Nanobody swaps against a Nannocystis acyl carrier protein

Target, acyl carrier protein from Nannocystis: MKSAAEIRDWMVDYLANNLRIERAAIDPSTRLDDYGMQSILAAAMTRDLQDYVGFELPQNIAARHPTIDALAQALADPSLQT

Starting nanobody, numbered sequentially rather than by an antibody scheme: EVQLQASGGGLVQAGGSLRLSCAASGSVARIVISAWYRQSPGKERELVAKSEPDGITYADSVKGRFTISNDAAKNTVDLQMNSLKPEDTAVYYCNALILYYYGSGKKVKNVWGQGTQVTVSS

The two are predicted to dock like this:
């Protein structure tokens, strides 16, 4: 089971790699939609995140938890992993 | 600390061309992602073109007519609009994910420019 910190670090590393910037430049408290990401990158990140955490993401979970920190905390909730 | 300024809008005849420009200013290290959106009255804002590290995406309605380009030396993002149609009439907005200097390091910020009106008459 992945912790909130593990999921946060995964998302920070994923964004840093795909945006080709240093991970220290990414603020986990910033809204994900503020990164201006194309729907294609968002879909790829969602698919890869599902593979990492080992379950399908609940519908609209990113809209309900729109920062890296908030999404990581929500995905670490055992009730979301049934 | 970082801003975007859009310019280049105006009135043009159908079939004509315009070039929109968007200048990033402030403590800019690099434009990471850039995009142009547009909004017509009564409609939702729509993506027109987006430039990411992995490639460029265009809306189907503008493919082959519009070209997004970046100039890293000037920190500008341009949209060349050719073969303009009355349907292209809208307020155009630039948007960028900007890597900027903050203290001894760098951070990213998503920034919007003010809209610029493009009007295409028949």

All structures and binding outcomes here were predicted by computation, and none was measured.

Mutant 1. The binder swaps were valine 32 to methionine, glutamate 52 to aspartate and lysine 106 to arginine. Val32 had rested on the target's Leu19 and Ile21 and Glu52 on its Gln38, while Lys106 had grazed its Glu22, Ala24 and Ala25. The set was predicted to weaken binding. Met32 kept the valine's partners and Arg106 formed a salt bridge with target Glu22, but Asp52 lost Gln38, perhaps for lack of reach.

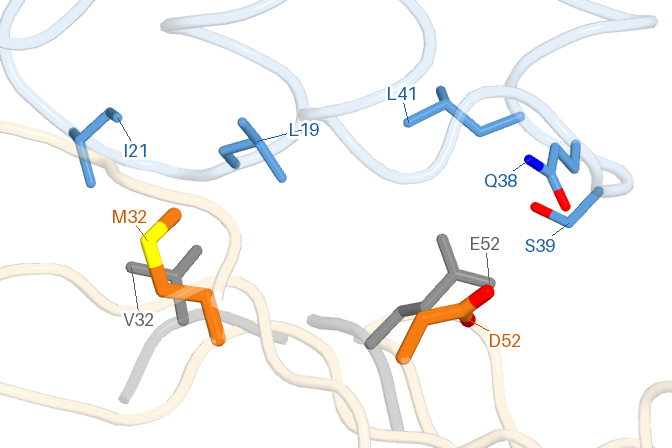
Valine 32 to methionine and glutamate 52 to aspartate (old side chains gray, new orange) beside target Leu19, Ile21 and Gln38 (blue). Dashes in these pictures mark polar contacts in a single prediction; only those that persist from model to model count as bonds in the text.

Mutant 2. Lysine 50 went to threonine, lysine 106 to arginine and valine 108 to leucine. Lys50 had lain against target Gln38, Lys106 near Glu22, and Val108 against Ile21 and Tyr35. Predicted binding strengthened, making this the running best. Arg106 paired with target Glu22, Leu108 retained the valine's packing but not its backbone hydrogen bond to target Ala25, and Thr50 had no lasting partner. The salt bridge plausibly helped, though no swap was isolated.

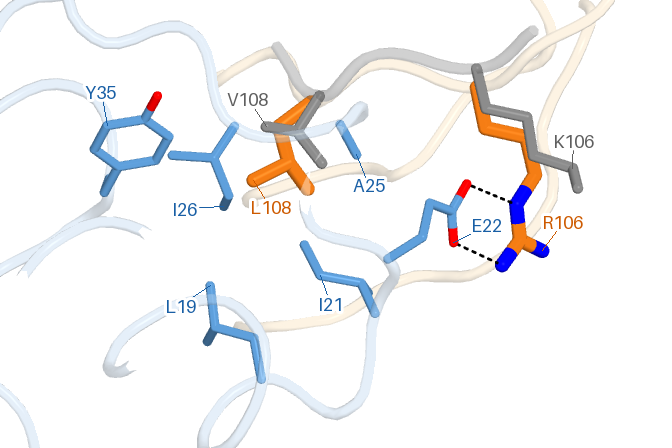
Valine 108 to leucine and lysine 106 to arginine, with target Ile21, Glu22 and Tyr35.

Mutant 3. This combined leucine 97 to glutamine, lysine 107 to tryptophan and asparagine 110 to lysine. The old residues had, respectively, leaned on target Tyr35, brushed Ala25 and hydrogen-bonded to the Asp34 backbone. Binding was predicted to weaken sharply. The complex could not be modelled reliably, leaving the cause open.

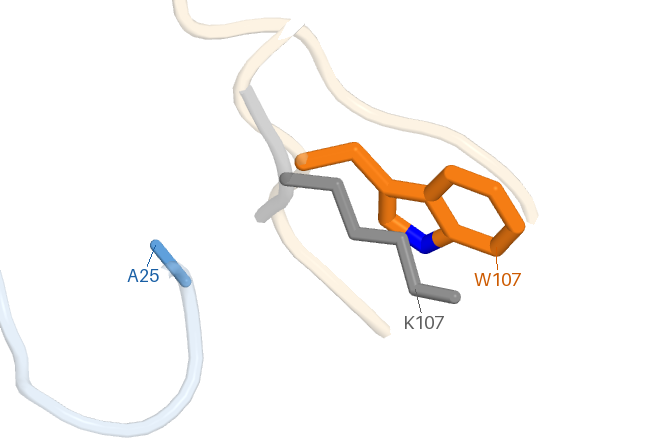
Lysine 107 to tryptophan near target Ala25, overlaid on the earlier pose.

Mutant 4. Glutamate 52, by now hydrogen-bonded to the backbone of target Leu41, was swapped to aspartate alone. This was predicted to weaken binding. Asp52 held no stable contact, suggesting that the same charge on a chain one carbon shorter could not reach that backbone.

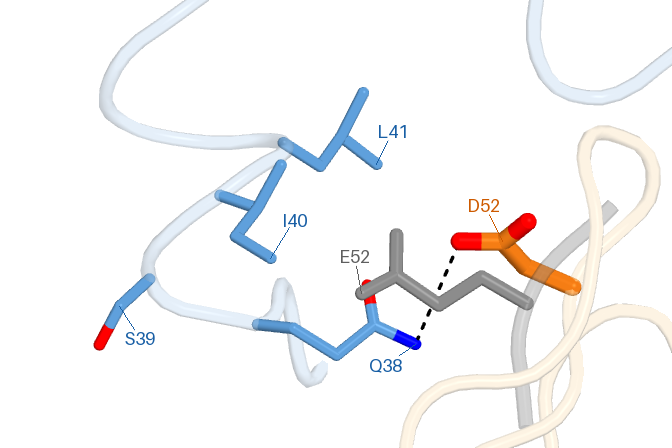
Glutamate 52 to aspartate beside target Gln38 through Leu41.

Mutant 5. Alanine 29 went to tyrosine, leucine 99 to valine and arginine 106 to tyrosine. Ala29 had lacked a regular partner, Leu99 had skimmed target Ile21 and Ala25, and Arg106 had paired with target Glu22. Predicted binding fell steeply. No dependable pose emerged, although tyrosine could not have preserved the salt bridge.

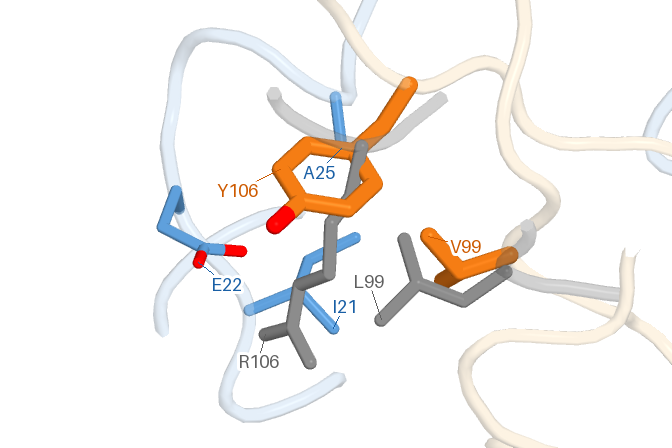
Arginine 106 to tyrosine and leucine 99 to valine, with target Ile21, Glu22 and Ala25.

Mutant 6. The swaps were arginine 30 to serine, threonine 50 to lysine and arginine 106 to lysine. Arg30 had bonded to the target's Arg20 backbone and Arg106 to its Glu22, while Thr50 had been unengaged. The prediction was weaker binding. Ser30 lost contact and both lysines only grazed the target, so the missing polar bonds were a likely cause.

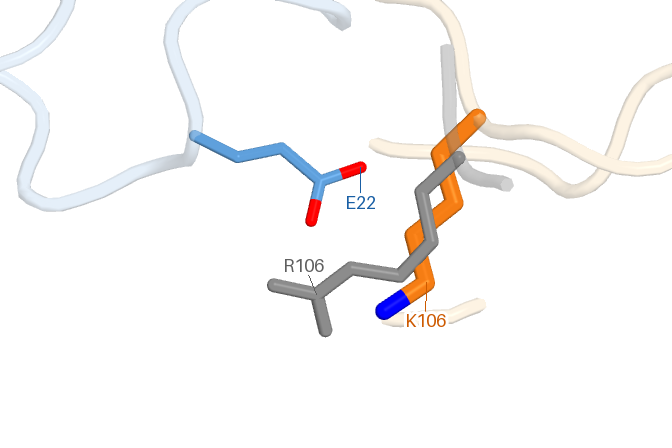
Arginine 106 to lysine beside target Glu22.

Mutant 7. Arginine 106, the partner of target Glu22, was changed to valine alone. Binding was predicted to weaken. Val106 nestled against target Glu22 and Ala25, but nonpolar contact apparently could not replace the charge pair.

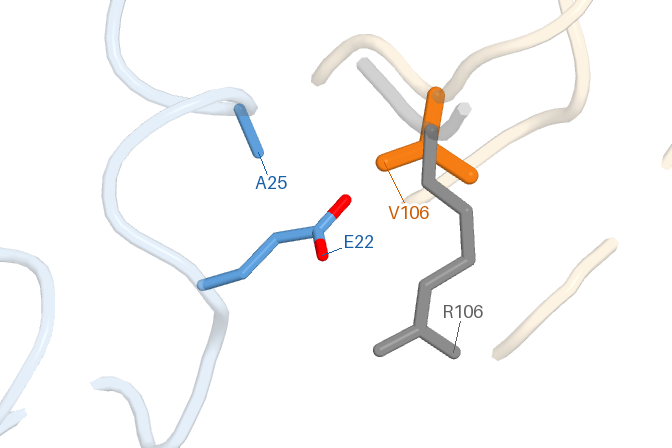
Arginine 106 to valine, with target Glu22 and Ala25.

Mutant 8. Isoleucine 33 went to phenylalanine, glycine 55 to aspartate and leucine 99 to serine. Ile33 had pressed on target Leu19, with Gly55 lightly touching target Ile40 and Leu99 target Ile21 and Ala25. The combination was predicted to weaken binding greatly. Its placement was too uncertain to show why.

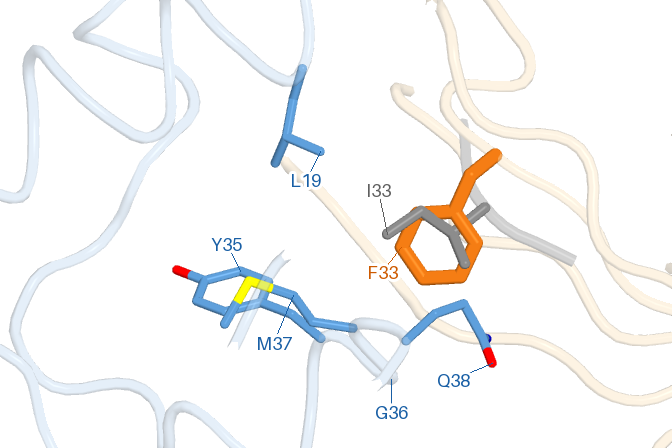
Isoleucine 33 to phenylalanine among target Leu19 and Tyr35 through Gln38.

Mutant 9. Valine 32, which sat against target Leu19, was swapped to methionine alone. It was predicted to strengthen binding and became the running best. Met32 stayed on Leu19, but the binder shifted: Ile33 moved from target Leu19 to Leu41, Leu47 met target Gln38, and Asp54 met target Ile40, while the bonds to target Arg20 disappeared. The longer, flexible side chain may have allowed a better-packed seating. With mutant 4, this pointed to Asp52 as the liability in mutant 1.

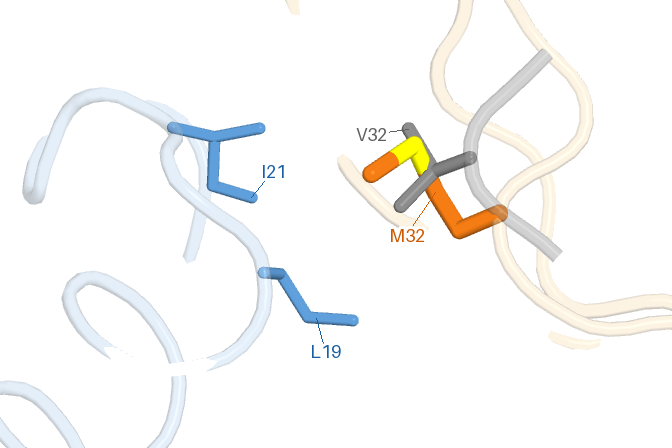
Valine 32 to methionine beside target Leu19 and Ile21.

Mutant 10. This combined glycine 55 to methionine, leucine 97 to valine and leucine 108 to phenylalanine. Gly55 and Leu97 had brushed target Ile40 and Leu19, respectively, and Leu108 had covered target Ile21 while bonding backbone to backbone with Ala25. Much weaker binding was predicted. Without a trustworthy structure, crowding by the ring remained only a guess.

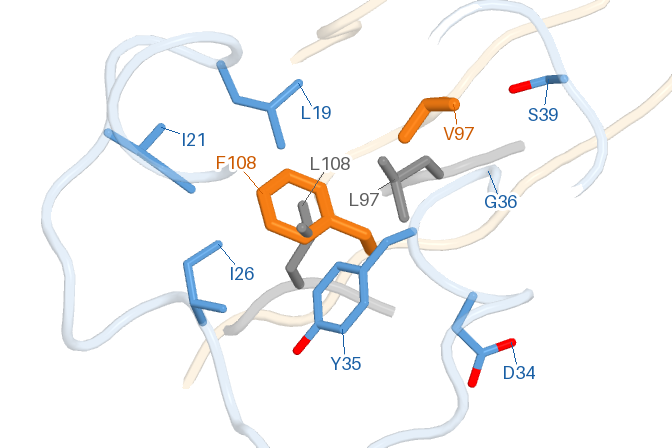
Leucine 108 to phenylalanine and leucine 97 to valine, with target Leu19, Ile21 and Tyr35.

Mutant 11. Methionine 32 went to valine, isoleucine 33 to phenylalanine and asparagine 110 to arginine. They had touched target Leu19, Leu41 and, faintly, Asp33, respectively. The swaps were predicted to weaken binding substantially. Arg110 bonded to the target's Asp33 backbone, but Phe33 only skimmed its Gly36, and the shifted binder lost the contacts of Leu47 with target Gln38 and of Glu52 with target Ser39 and the Ile40 backbone. Those losses probably outweighed the gains.

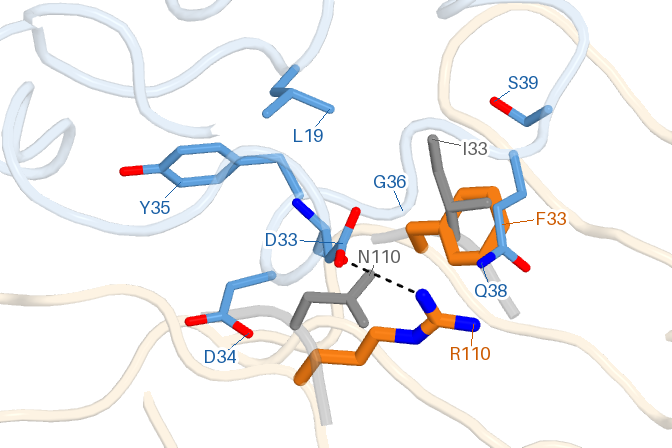
Asparagine 110 to arginine and isoleucine 33 to phenylalanine, with target Asp33, Asp34 and Gly36.

Mutant 12. The swaps were glutamate 52 to asparagine, glycine 55 to arginine and arginine 106 to aspartate. Glu52 had bonded to the target's Ile40 and Leu41 backbone, Gly55 had bordered its Ile40, and Arg106 had held its Glu22. Predicted binding dropped heavily. No reliable pose resulted, though aspartate would be expected to repel Glu22.

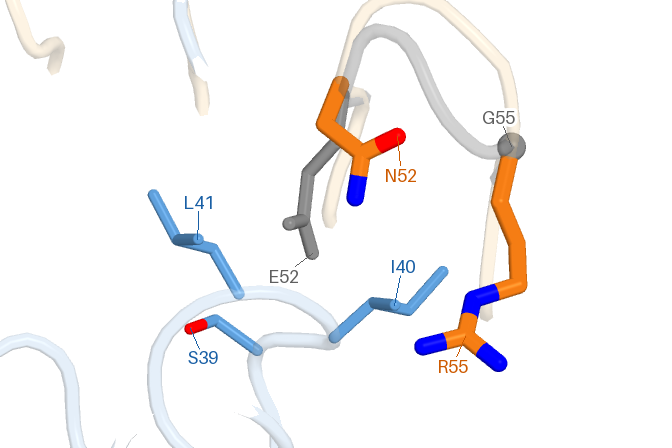
Glutamate 52 to asparagine and glycine 55 to arginine near target Ser39 through Leu41, overlaid on the earlier pose.

Mutant 13. Arginine 30 went to phenylalanine, glutamate 52 to tyrosine and leucine 97 to valine. Only Glu52 had been firmly engaged, along target Ser39 through Leu41. Binding was predicted to weaken severely. The model settled on no clear arrangement, but loss of the backbone-binding carboxylate was a reasonable suspect.

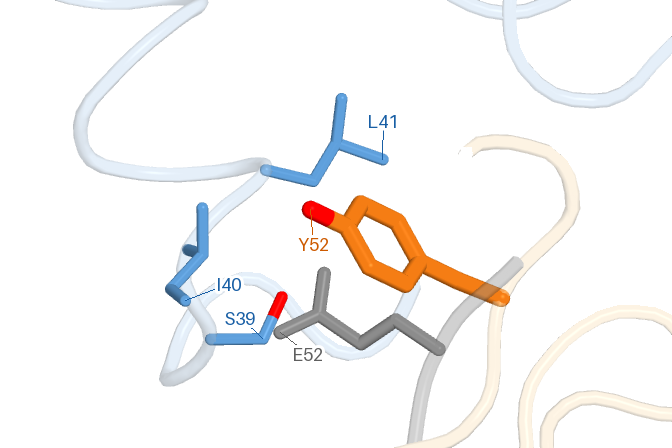
Glutamate 52 to tyrosine beside target Ser39, Ile40 and Leu41.

Mutant 14. This combined arginine 30 to lysine, aspartate 54 to alanine and alanine 96 to methionine. Only Asp54 had a steady partner, target Ile40. The set was predicted to strengthen binding and became the running best. Ala54 stayed on Ile40, Lys30 and Met96 remained unengaged, and binder Arg45 and Leu108 picked up target Tyr35 and Leu19, respectively. A methyl group may suit the nonpolar Ile40 better than a charge, but the credit could not be divided.

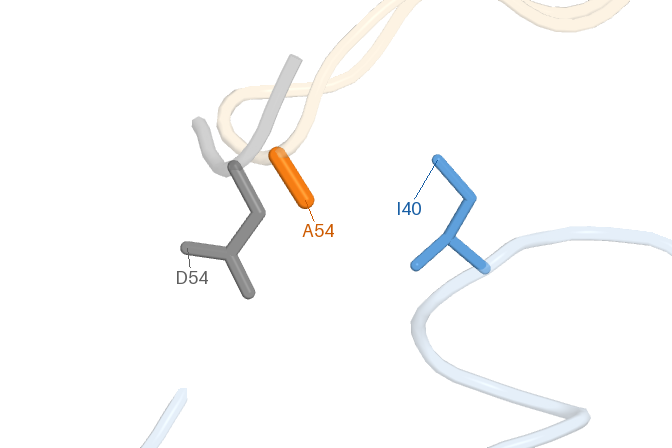
Aspartate 54 to alanine beside target Ile40.

Mutant 15. Isoleucine 33, lodged against target Ser39 and Leu41, was swapped to tryptophan. A large weakening of binding was predicted. Trp33 lay on target Tyr35 and Gly36 and bonded to the Tyr35 backbone, but the binder moved, separating Arg45 from target Tyr35, Leu47 from Gln38 and Leu108 from Leu19. The ring seemed too bulky for the earlier seating.

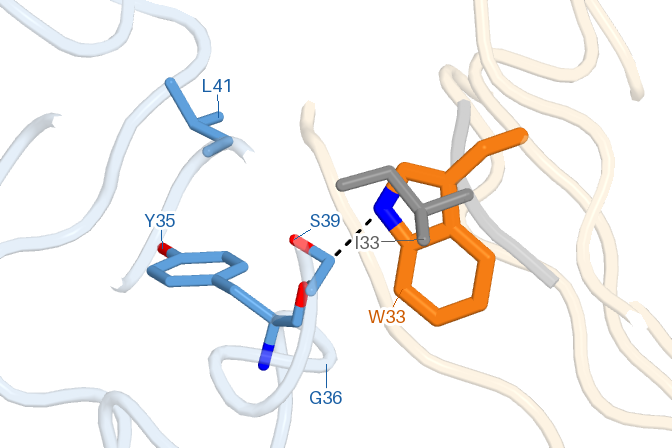
Isoleucine 33 to tryptophan, with target Tyr35, Gly36, Ser39 and Leu41.

Mutant 16. Alanine 54, resting on target Ile40, went to tyrosine. This was predicted to weaken binding. Tyr54 traded Ile40 for a hydrogen bond to the target's Asn18 backbone, and binder Arg45 lost target Tyr35. A small side chain apparently fitted better.

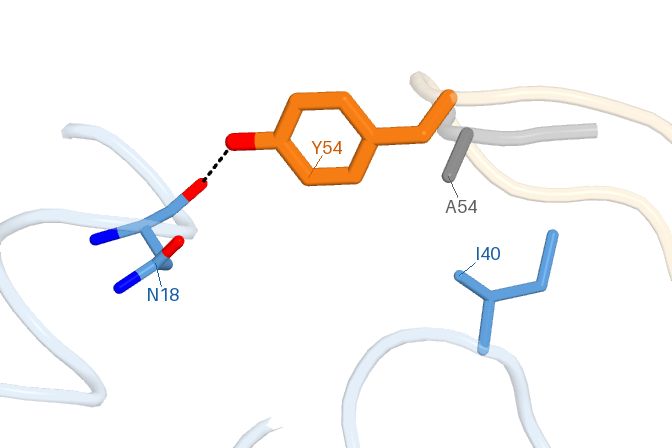
Alanine 54 to tyrosine, with target Asn18 and Ile40.

Mutant 17. The swaps were methionine 32 to histidine, arginine 106 to valine and leucine 108 to tryptophan. Met32 had contacted the target's Leu19, Arg106 its Glu22, and Leu108 its Leu19, Ile21 and Ala25. Computed binding was far weaker. No credible pose was available to explain it, though Val106 had already been unfavorable alone.

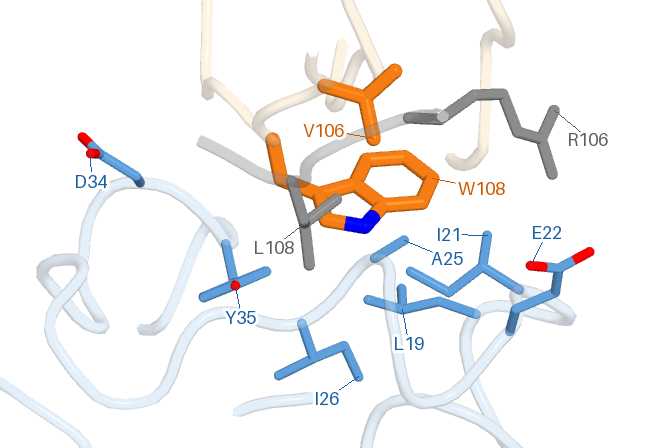
Leucine 108 to tryptophan and arginine 106 to valine, with target Leu19, Ile21 and Glu22.

Mutant 18. Glutamate 52 went to aspartate, arginine 106 to glycine and lysine 109 to glutamate. Glu52 had gripped the target's Ile40 and Leu41 backbone and Arg106 its Glu22, while Lys109 had grazed its Leu32. Binding was predicted to weaken markedly. The pose was unresolved, plausibly because both polar anchors were altered together.

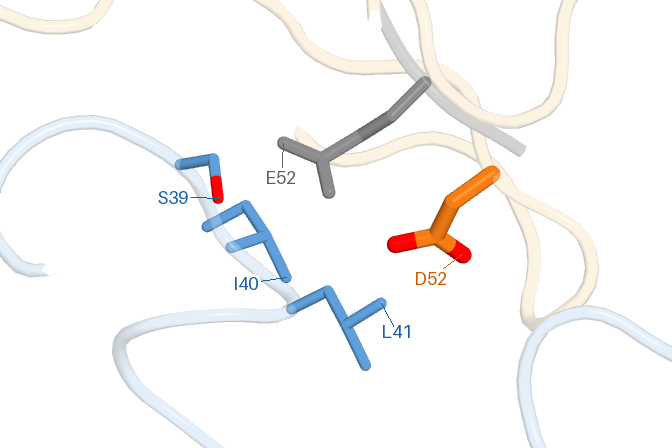
Glutamate 52 to aspartate beside target Ser39, Ile40 and Leu41.

Mutant 19. This combined threonine 50 to lysine, arginine 106 to lysine and lysine 107 to arginine. Thr50 had skimmed the target's Gln38 and Ser39, Arg106 had paired with its Glu22, and Lys107 had bonded to its Ala24 backbone and leaned on Ala25. The swaps were predicted to weaken binding greatly. Arg107 gained a salt bridge to target Asp27, but the Glu22 bridge vanished, Ile33 left target Leu41 and Leu108 left target Leu19. The new pair apparently could not compensate.

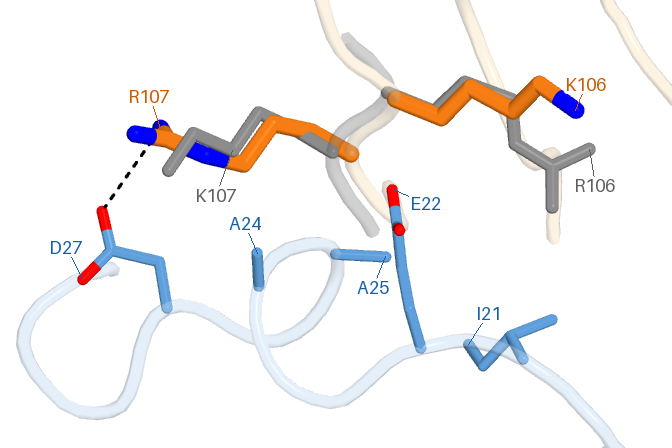
Lysine 107 to arginine and arginine 106 to lysine, with target Glu22, Ala24 and Asp27.

The overall best was mutant 14, carrying Lys30, Met32, Thr50, Ala54, Met96, Arg106 and Leu108. Its interface was confidently modelled, and its predicted binding was far stronger than the starting nanobody's.

Final sequence: EVQLQASGGGLVQAGGSLRLSCAASGSVAKIMISAWYRQSPGKERELVATSEPAGITYADSVKGRFTISNDAAKNTVDLQMNSLKPEDTAVYYCNMLILYYYGSGRKLKNVWGQGTQVTVSS

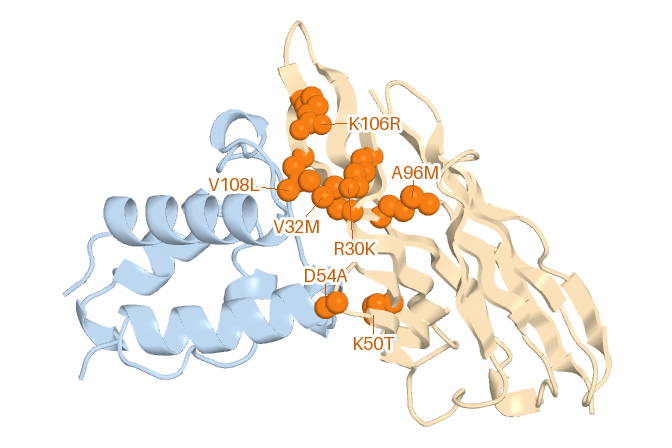
The final complex, with the target pale blue, the binder pale orange and side chains differing from the start as orange spheres.

Against this target, the predictions favored long charged side chains at binder positions 52 and 106: glutamate to reach the target's Ile40 and Leu41 backbone, and arginine to pair with its Glu22. They also favored nonaromatic, nonpolar packing, with Met32 on target Leu19, Leu108 on target Leu19 and Ile21, Ile33 on target Ser39 and Leu41, and a small Ala54 on target Ile40. Binder Lys107, Leu108 and Asn110 added hydrogen bonds to the target backbone, while framework Tyr37, Arg45 and Trp112 gathered around target Tyr35. The predictions disfavored shortening Glu52, replacing Arg106 and placing large rings at 33 or 54, even when these made a new hydrogen bond. Rings at 108 and swaps at 97 or 99 also fared poorly, but were tried only alongside other changes.